# Nanobody substitutions against a HicB-like antitoxin

The target is a HicB-like antitoxin domain-containing protein from Acidobacteriota.

Target sequence: MPKAKKTYSYQINVVPEKEGGYTVLVPSLPGCISYGASVEEAAANAREAIELHLENLAAHKEPIPDGNDSVCIFTTLVQVTPSHV

Starting nanobody, numbered sequentially along the chain: QVQLQESGGGLVQAGGSLRLSCAASGNSFRFMPYGWYRQAPGKERELVASIIPDGTTEYADSVKGRFTISRDNAKNTVYLQMNSLKPEDTAVYYCAAGKFYFAGFGGLGEKYVSYWGQGTQVTVSS

Co-folded model of the target and the binder:
């Protein structure tokens, strides 16, 4: 039986740009940066970029991050009223 | 989509200088990596220089110290300044652009190119 191919999961951070479109950062692959005109396009470009990055790591026999950063993330706002601004 | 138009090619004497320009269309210029490729007759196309959005550059060993890539976001234009030209630099020069890049790895490998220009001829005579 052929061995099942390992699947990796990576969190992506999709950042809207003021001129339009979206930049995608990959926290566990800090040099991997993508752009797309829509969220869907940006995510697709990020997938392609991540796949190529992993292939390059493997070709150079470097460790591939496991993607275990799929931890629960909570985002909130803190309001502040500084005394001296 | 992005369209790339090169200009500035021509005939130049060895030791001379030439500046190539690549005008990019579309509204995503400042977010994209760019590079210049060249192809001499009978040779495979090779990466000459690349620049990513944070300004990091990379050069082929054969052009280091002689060529400089730069970008002007106000004009949506990428430049290749070519100094101390040699007959071996004779080629069709292509502007290339991608949709993603890797910080710390300034190269724009051919796998990562999404858009190509039509090319401009550079000829360096002895």
């Amino acid at each position: 039986m052929p061995k099942a191919k390992k699947t990796y999961s990576y969190q992506i951070n999709v950042v809207p740009e003021k001129e339009g479109g979206y930049t995608v950062l990959v926290p566990s692959l800090p040099g991997c940066i993508s752009y797309g005109a829509s969220v869907e396009e940006a995510a697709a470009n990020a997938r392609e970029a991540i796949e190529l990055h992993l292939e390059n790591l493997a070709a150079h026999k470097e460790p591939i991050p496991d993607g275990n950063d799929s931890v629960c993330i909570f985002t909130t706002l803190v309001q502040v009223t500084p005394s001296h601004v | 989509q992005v369209q790339l138009q090169e200009s500035g090619g021509g005939l130049v004497q060895a030791g001379g200088s030439l500046r190539l320009s690549c005008a990019a269309s579309g509204n995503s210029f400042r977010f994209m990596p760019y590079g210049w490729y060249r192809q001499a007759p009978g040779k495979e196309r090779e990466l000459v220089a690349s620049i990513i959005p944070d300004g990091t550059t990379e050069y082929a060993d054969s052009v280091k110290g002689r060529f400089t890539i730069s970008r002007d976001n106000a004009k949506n234009t990428v430049y290749l300044q070519m100094n101390s030209l040699k007959p071996e630099d004779t080629a069709v020069y292509y502007c290339a652009a991608g949709k993603f890049y890797f910080a710390g790895f300034g190269g724009l490998g051919e796998k990562y190119v999404s858009y190509w220009g039509q090319g401009t001829q550079v000829t360096v005579s002895s």

All structures and effects here come from comparing computed models of the complex, not from measurement.

## Design 1: F100I

The F100I substitution is predicted to reduce affinity for the target. In the starting baseline, F100 of the nanobody's CDR3 lies between the target's strand residue S34 and helix residues E48, A49 and L52. With isoleucine, the model finds no reliable binding position. A shorter, branched side chain probably cannot span this space as the ring does.

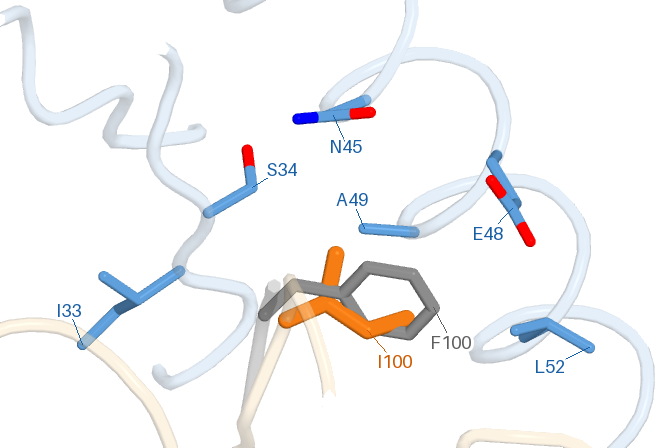
F100I beside target S34, E48, A49 and L52, with the old side chain gray, the new one orange and target residues blue. These views use one predicted model apiece and draw its polar contacts as dashes; only those that persist from model to model count as bonds in the text.

## Design 2: F102Y

The model suggests that F102Y leaves affinity about where it was. CDR3's F102 rests against target C32 and H53. Tyrosine keeps these contacts and also reaches the target's loop at P30 and G31. The hydroxyl seems tolerated without adding much, so F102 stays.

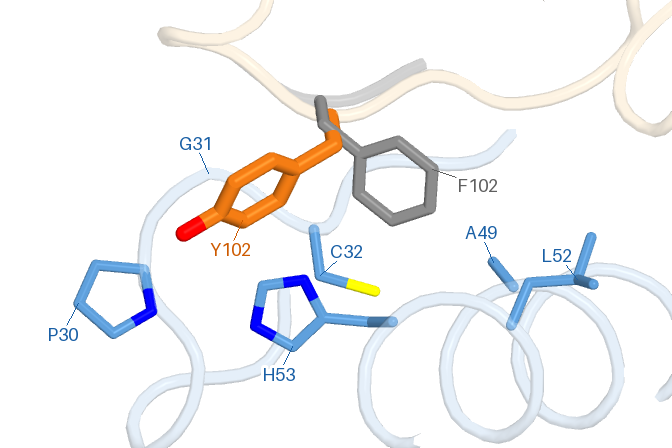
F102Y near target P30, G31, C32 and H53.

## Design 3: R30D+F100W+Y101W

R30D+F100W+Y101W weakens predicted binding. In the baseline, CDR1's R30 forms a salt bridge with target E19, while CDR3's Y101 leans on target I33 and pairs with it through a backbone hydrogen bond. The variant cannot be placed with confidence. Aspartate may repel E19, and the tryptophans may crowd the target's strand, but these effects cannot be separated.

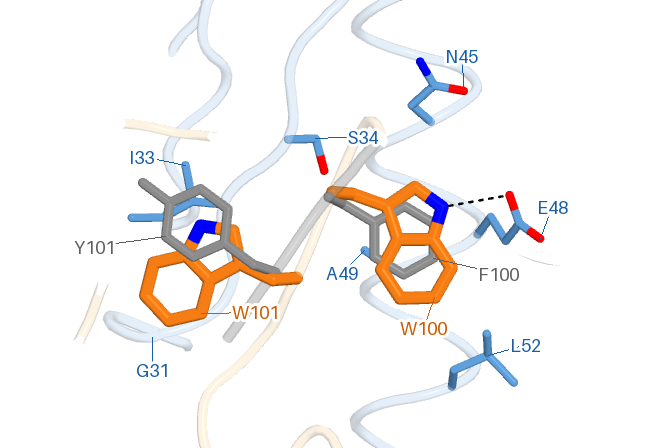
F100W+Y101W around target I33, S34, E48 and L52.

## Design 4: R30K+F31D+A103N

Once R30K+F31D+A103N is made, the nanobody is expected to grip the target more loosely than the baseline does. CDR1's F31 normally touches target E17 and Y35, and CDR3's A103 makes a backbone hydrogen bond with target G31. No dependable arrangement emerges for the variant. Lysine preserves the charge at 30, whereas aspartate at 31 replaces a ring with an acid near E17, a plausible but unisolated cause.

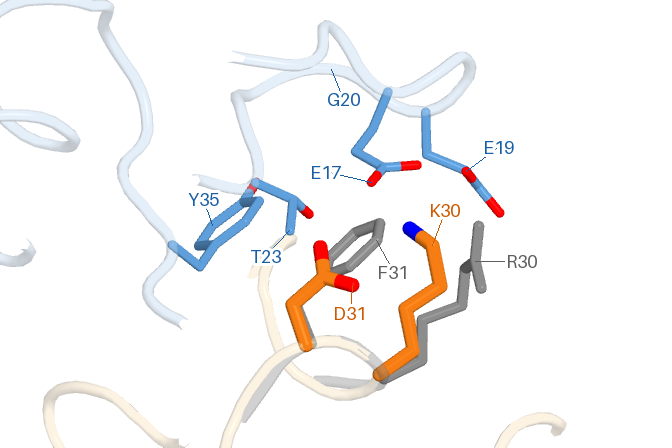
R30K+F31D, laid onto the earlier design's pose, near target E17, E19 and Y35.

## Design 5: S28G+R30H+Y101L

Owing to S28G+R30H+Y101L, the modelled complex weakens. Glycine removes the CDR1 side chain at 28, a position that touches target Y35. Histidine is a poor replacement for arginine's charge beside target E19, and leucine takes away the ring next to target I33. Any of these could matter, and the new contacts are too uncertain to read.

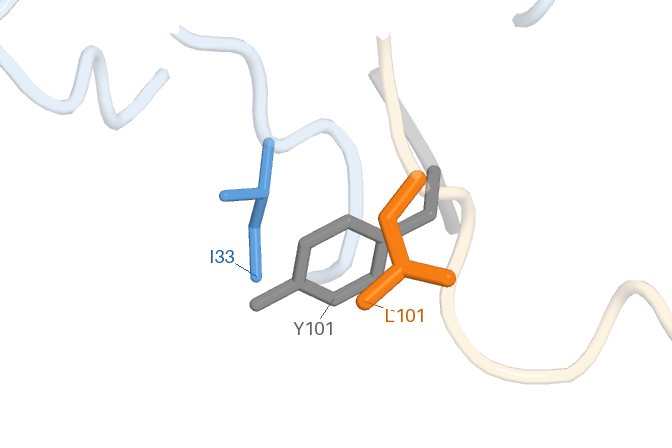
Y101L beside target I33.

## Design 6: Y101R

The predicted outcome of Y101R is a loss of binding, with no trustworthy placement on the target. Arginine can in principle make the same backbone hydrogen bond to target I33, so the side chain evidently matters too. A flexible, charged group probably suits this hydrophobic neighbour less well than tyrosine's ring.

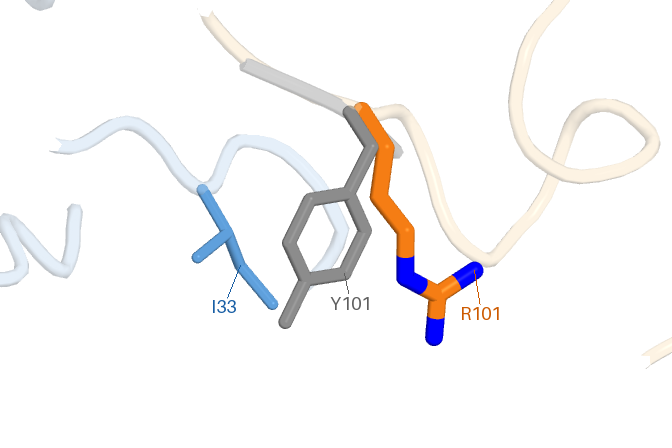
Y101R next to target I33.

## Design 7: Y112F

The Y112F substitution is predicted to be essentially neutral for affinity. Either ring at this CDR3 position sits against L52 on the target's helix, suggesting that the hydroxyl contributes little. The baseline keeps Y112.

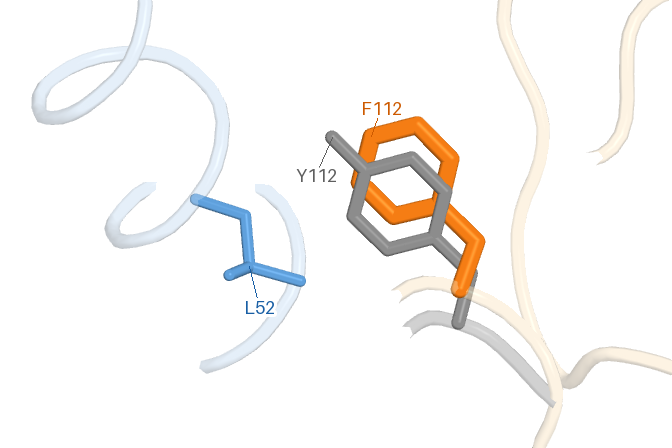
Y112F against target L52.

## Design 8: F100I+F102R+A103I

The model suggests that F100I+F102R+A103I leaves affinity lower than before. CDR3 loses both rings that face the target's helix and gains bulk where A103 meets target G31, and the binding geometry becomes uncertain. F100I is already unfavorable alone, so this says little about its companions.

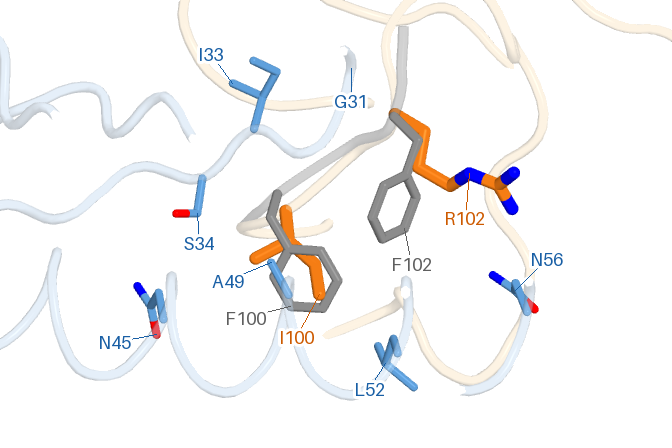
F100I+F102R near target G31, S34, A49 and L52.

## Design 9: F31L+F102R+Y112D

F31L+F102R+Y112D is computed to weaken binding. It removes the aromatic rings that meet target E17 and Y35, C32 and H53, and L52, respectively. The model settles on no convincing complex. Placing charges against largely nonpolar surfaces may be costly, though no single substitution can be blamed.

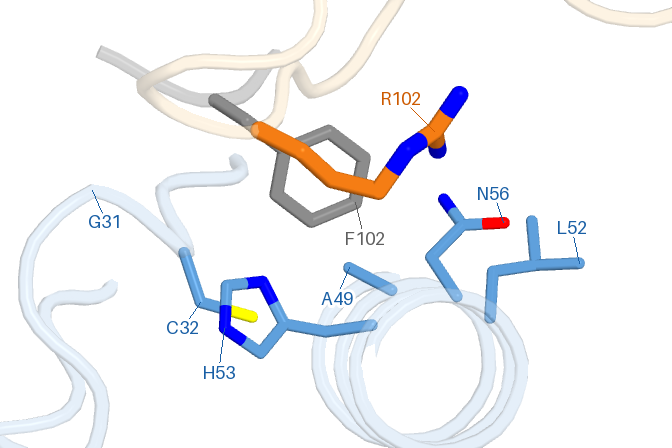
F102R among target C32, A49, L52 and H53.

## Design 10: R30M

With R30M, the nanobody is expected to hold the target about as tightly as the baseline does. Methionine gives up the salt bridge but still lies against target E19, which the nanobody's F31 now touches too. The charge pair thus appears dispensable when packing remains. The starting sequence is still the baseline.

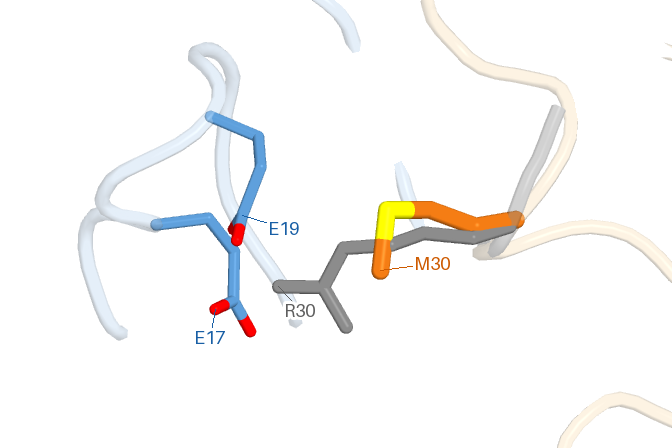
R30M near target E17 and E19.

## Design 11: A103S+G104D+K111D

Owing to A103S+G104D+K111D, the modelled complex strengthens greatly. Within CDR3, S103 keeps the backbone hydrogen bond to target G31, though not alanine's packing. D104 grazes G31, where glycine had no lasting contact, and D111 loses lysine's faint touch on target L52.

Elsewhere, the nanobody's N27 gains a hydrogen bond to the backbone of target E19, and its F102 gains contact with L52. The substituted residues' own contacts hardly explain so large a gain; a better-seated loop is one possibility. All three carry into the new baseline.

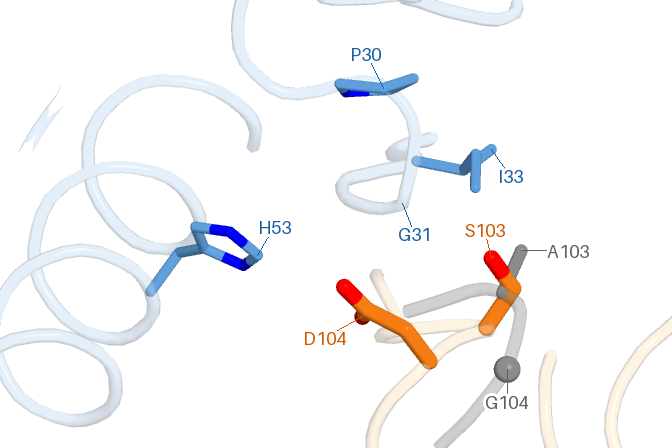
A103S+G104D near target P30, G31 and H53.

## Design 12: N27L

The outcome of N27L is a loss of predicted binding. Leucine lacks the amide with which this CDR1 position can bond to the backbone of target E19, and it finds no steady contact instead. The nanobody's R30 now packs against E19 but loses a salt bridge it has in the baseline with target E17. Losing these polar links probably accounts for the decline.

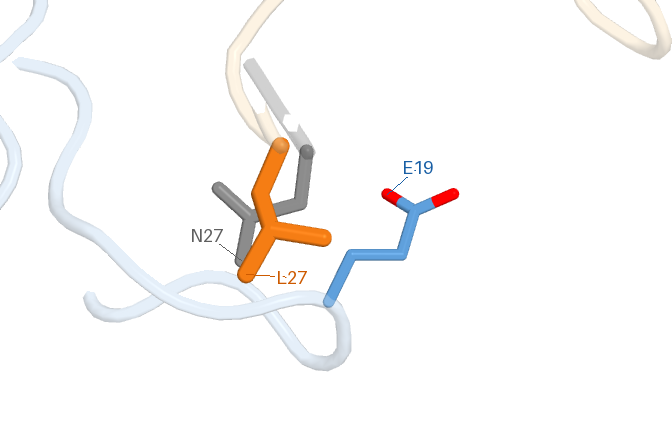
N27L near target E19.

## Design 13: F102L

The F102L substitution is predicted to reduce affinity sharply. The baseline's F102 nestles among target C32, A49, L52 and H53, whereas the leucine variant has no reliable fit. In this sequence context, the smaller side chain may be insufficient to hold CDR3 in place.

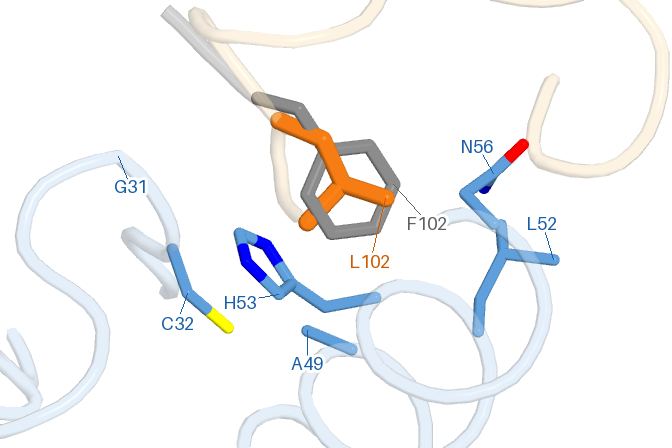
F102L surrounded by target C32, A49, L52 and H53.

## Design 14: F31I+F100V+S103H

The model suggests that F31I+F100V+S103H leaves affinity far lower than before, and it cannot position the variant confidently. Branched side chains replace the rings at 31, against target E17, E19 and Y35, and at 100, between the target's strand and helix. Histidine adds bulk beside target G31. F100V echoes the unfavorable F100I, but its share is unknown.

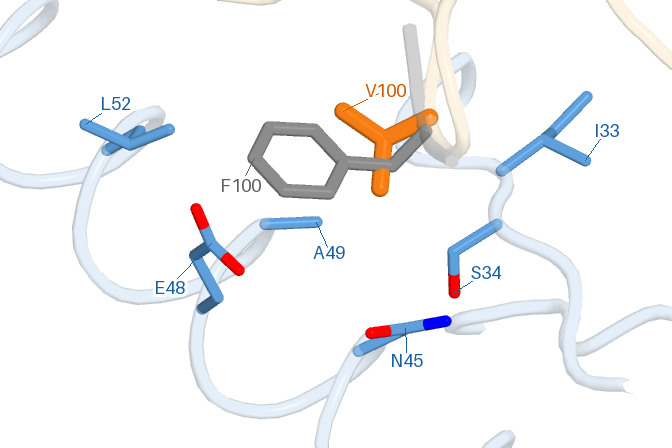
F100V near target S34, E48, A49 and L52.

## Design 15: R30Y+F102L+Y112A

R30Y+F102L+Y112A improves predicted binding. Y30 trades arginine's salt bridges with target E17 and E19 for packing on E19. L102 retains target C32, L52 and H53 but not A49, and A112 lets go of L52. CDR1 also rearranges its contacts: F31 leaves target E17 and gains G21, G36 and A37, while N27 loses its bond to E19 and S28 leaves Y35.

F102L is strongly unfavorable alone, so its effect depends on its companions. They may let the nanobody settle in a way that suits leucine, though neither can be credited individually. The set becomes the baseline.

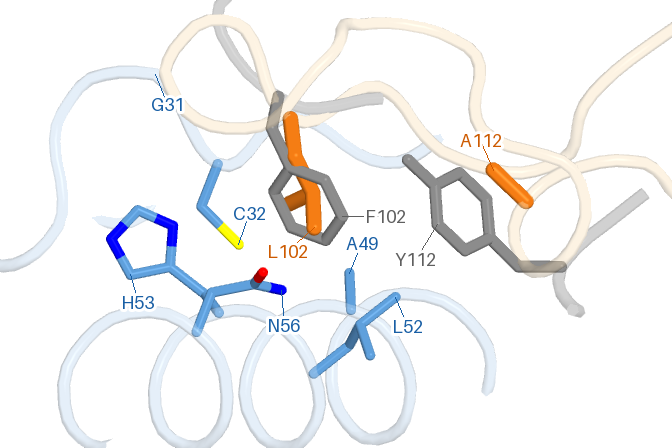
F102L+Y112A around target C32, L52, H53 and N56.

## Design 16: L102T+F105S+D111T

Once L102T+F105S+D111T is made, the nanobody is expected to grip far more loosely than the baseline does. CDR3's F105 covers target H53, N56, L57 and H60 along the helix, next to the patch held by L102, and D111 now rests on target L52. The variant's placement is uncertain. Small polar residues at 102 and 105 probably leave much of this helix uncovered.

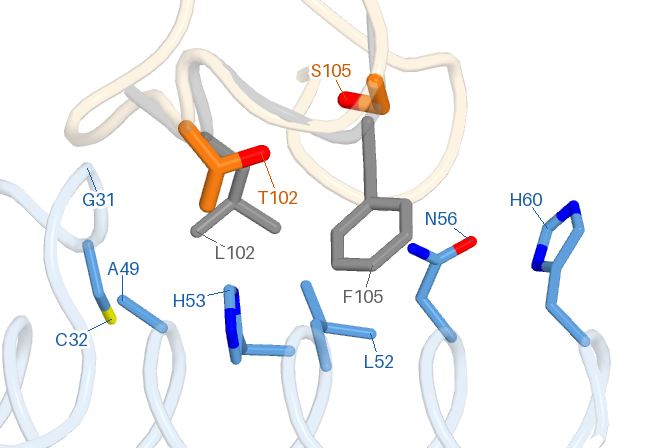
L102T+F105S near target C32, L52, H53, N56 and H60.

## Design 17: F31Y

Owing to F31Y, the modelled complex strengthens. Tyrosine preserves the ring's contacts with target G21, Y35, G36 and A37 and adds a hydrogen bond to the backbone of A37. The hydroxyl likely helps because it finds a partner without disturbing the packing, whereas F102Y adds no such bond. Y31 joins the baseline.

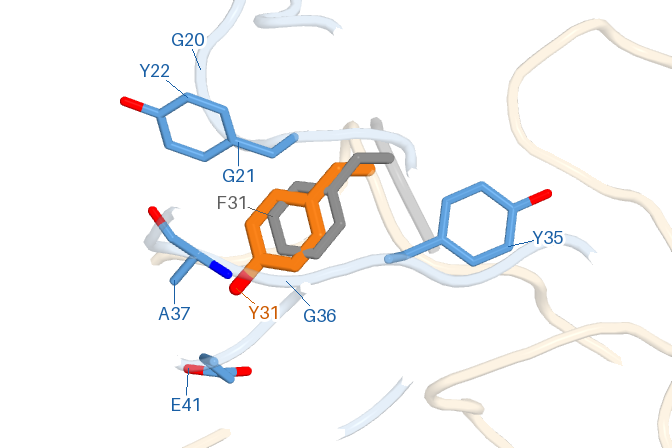
F31Y beside target G21, Y35, G36 and A37.

## Design 18: F105Q

The predicted outcome of F105Q is a loss of binding. In place of phenylalanine's broad contact from target H53 to H60, glutamine only brushes L52 and N56. The nanobody's L102 also loses H53. Its D104 gains a hydrogen bond to that histidine, apparently too little to replace the hydrophobic cover. F105 stays.

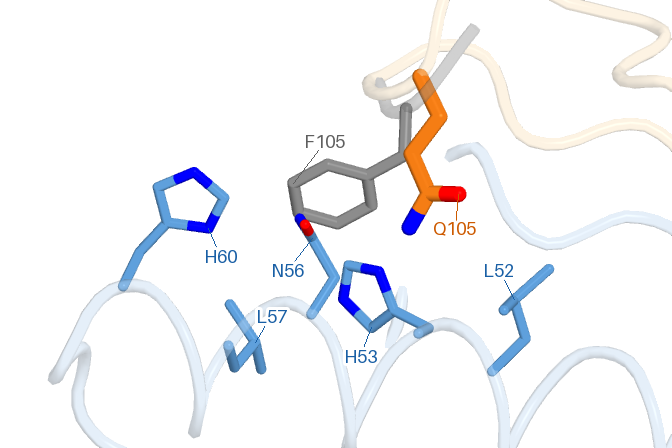
F105Q along target L52, H53, N56, L57 and H60.

## Design 19: Y31S+P53H+Y101V

The Y31S+P53H+Y101V substitutions are predicted to reduce affinity. S31 loses tyrosine's packing and its bond to target A37, merely skimming E17, G20, T23 and Y35. In the nanobody's CDR2, histidine at 53 exchanges proline's contact with target Y35 for contact with T23 and a hydrogen bond to E17. V101 keeps the backbone bond to target I33. Lost packing around Y35 is a likely cause, though not an isolated one.

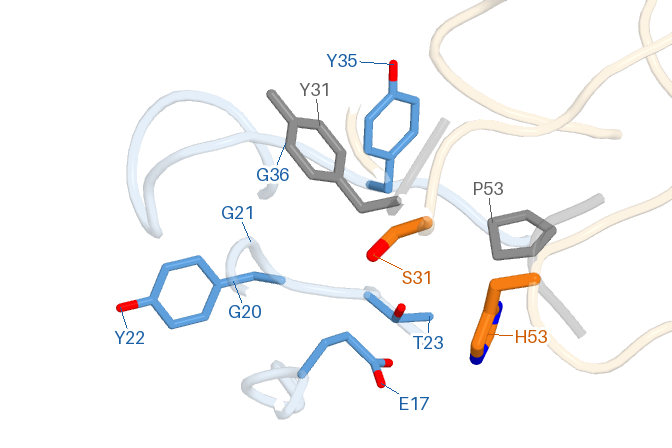
Y31S+P53H near target E17, G21, T23 and Y35.

## The resulting nanobody

The best overall is design 17, carrying R30Y+F31Y+F102L+A103S+G104D+K111D+Y112A. Its interface is modelled with confidence, and its predicted binding is far better than that of the starting nanobody.

Final sequence: QVQLQESGGGLVQAGGSLRLSCAASGNSFYYMPYGWYRQAPGKERELVASIIPDGTTEYADSVKGRFTISRDNAKNTVYLQMNSLKPEDTAVYYCAAGKFYLSDFGGLGEDAVSYWGQGTQVTVSS

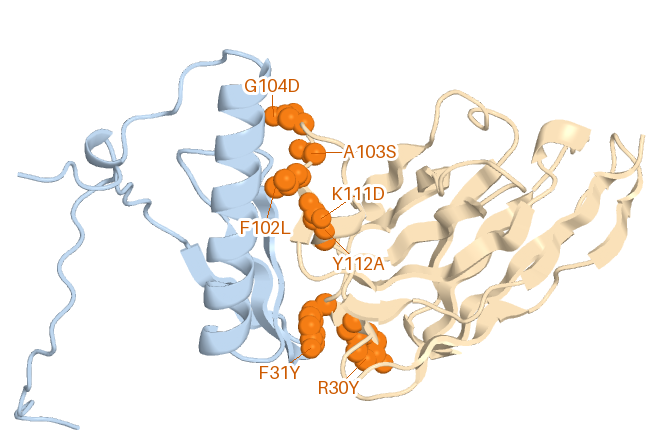
The whole final complex, with the target pale blue, the nanobody pale orange and side chains that differ from the start as orange spheres.

## What the target wants from a binder

The predictions favor a CDR3 that runs along the target's exposed strand, with binder K99, Y101 and S103 making backbone hydrogen bonds to target Y35, I33 and G31. Binder K99 also touches target N45 and forms a salt bridge with E48. The target's helix calls for hydrophobic cover from the binder: phenylalanine at 100 and 105, and a ring at 102, or leucine there in the company of Y30 and A112.

On the other side of the strand, the models favor tyrosine at binder position 31, packed against target G21 and Y35 to A37 and bonded to the A37 backbone. Binder P33 and P53 also rest on Y35. Position 30 can pack on target E19 without a positive charge, and 112 need not be aromatic in the final context.

The predictions argue against a short branched residue at 100, arginine at 101, a polar replacement at 105, and leucine at 27 while asparagine there bonds to the target. They also favor judging substitutions in context, since one that is costly alone can belong to an improved combination.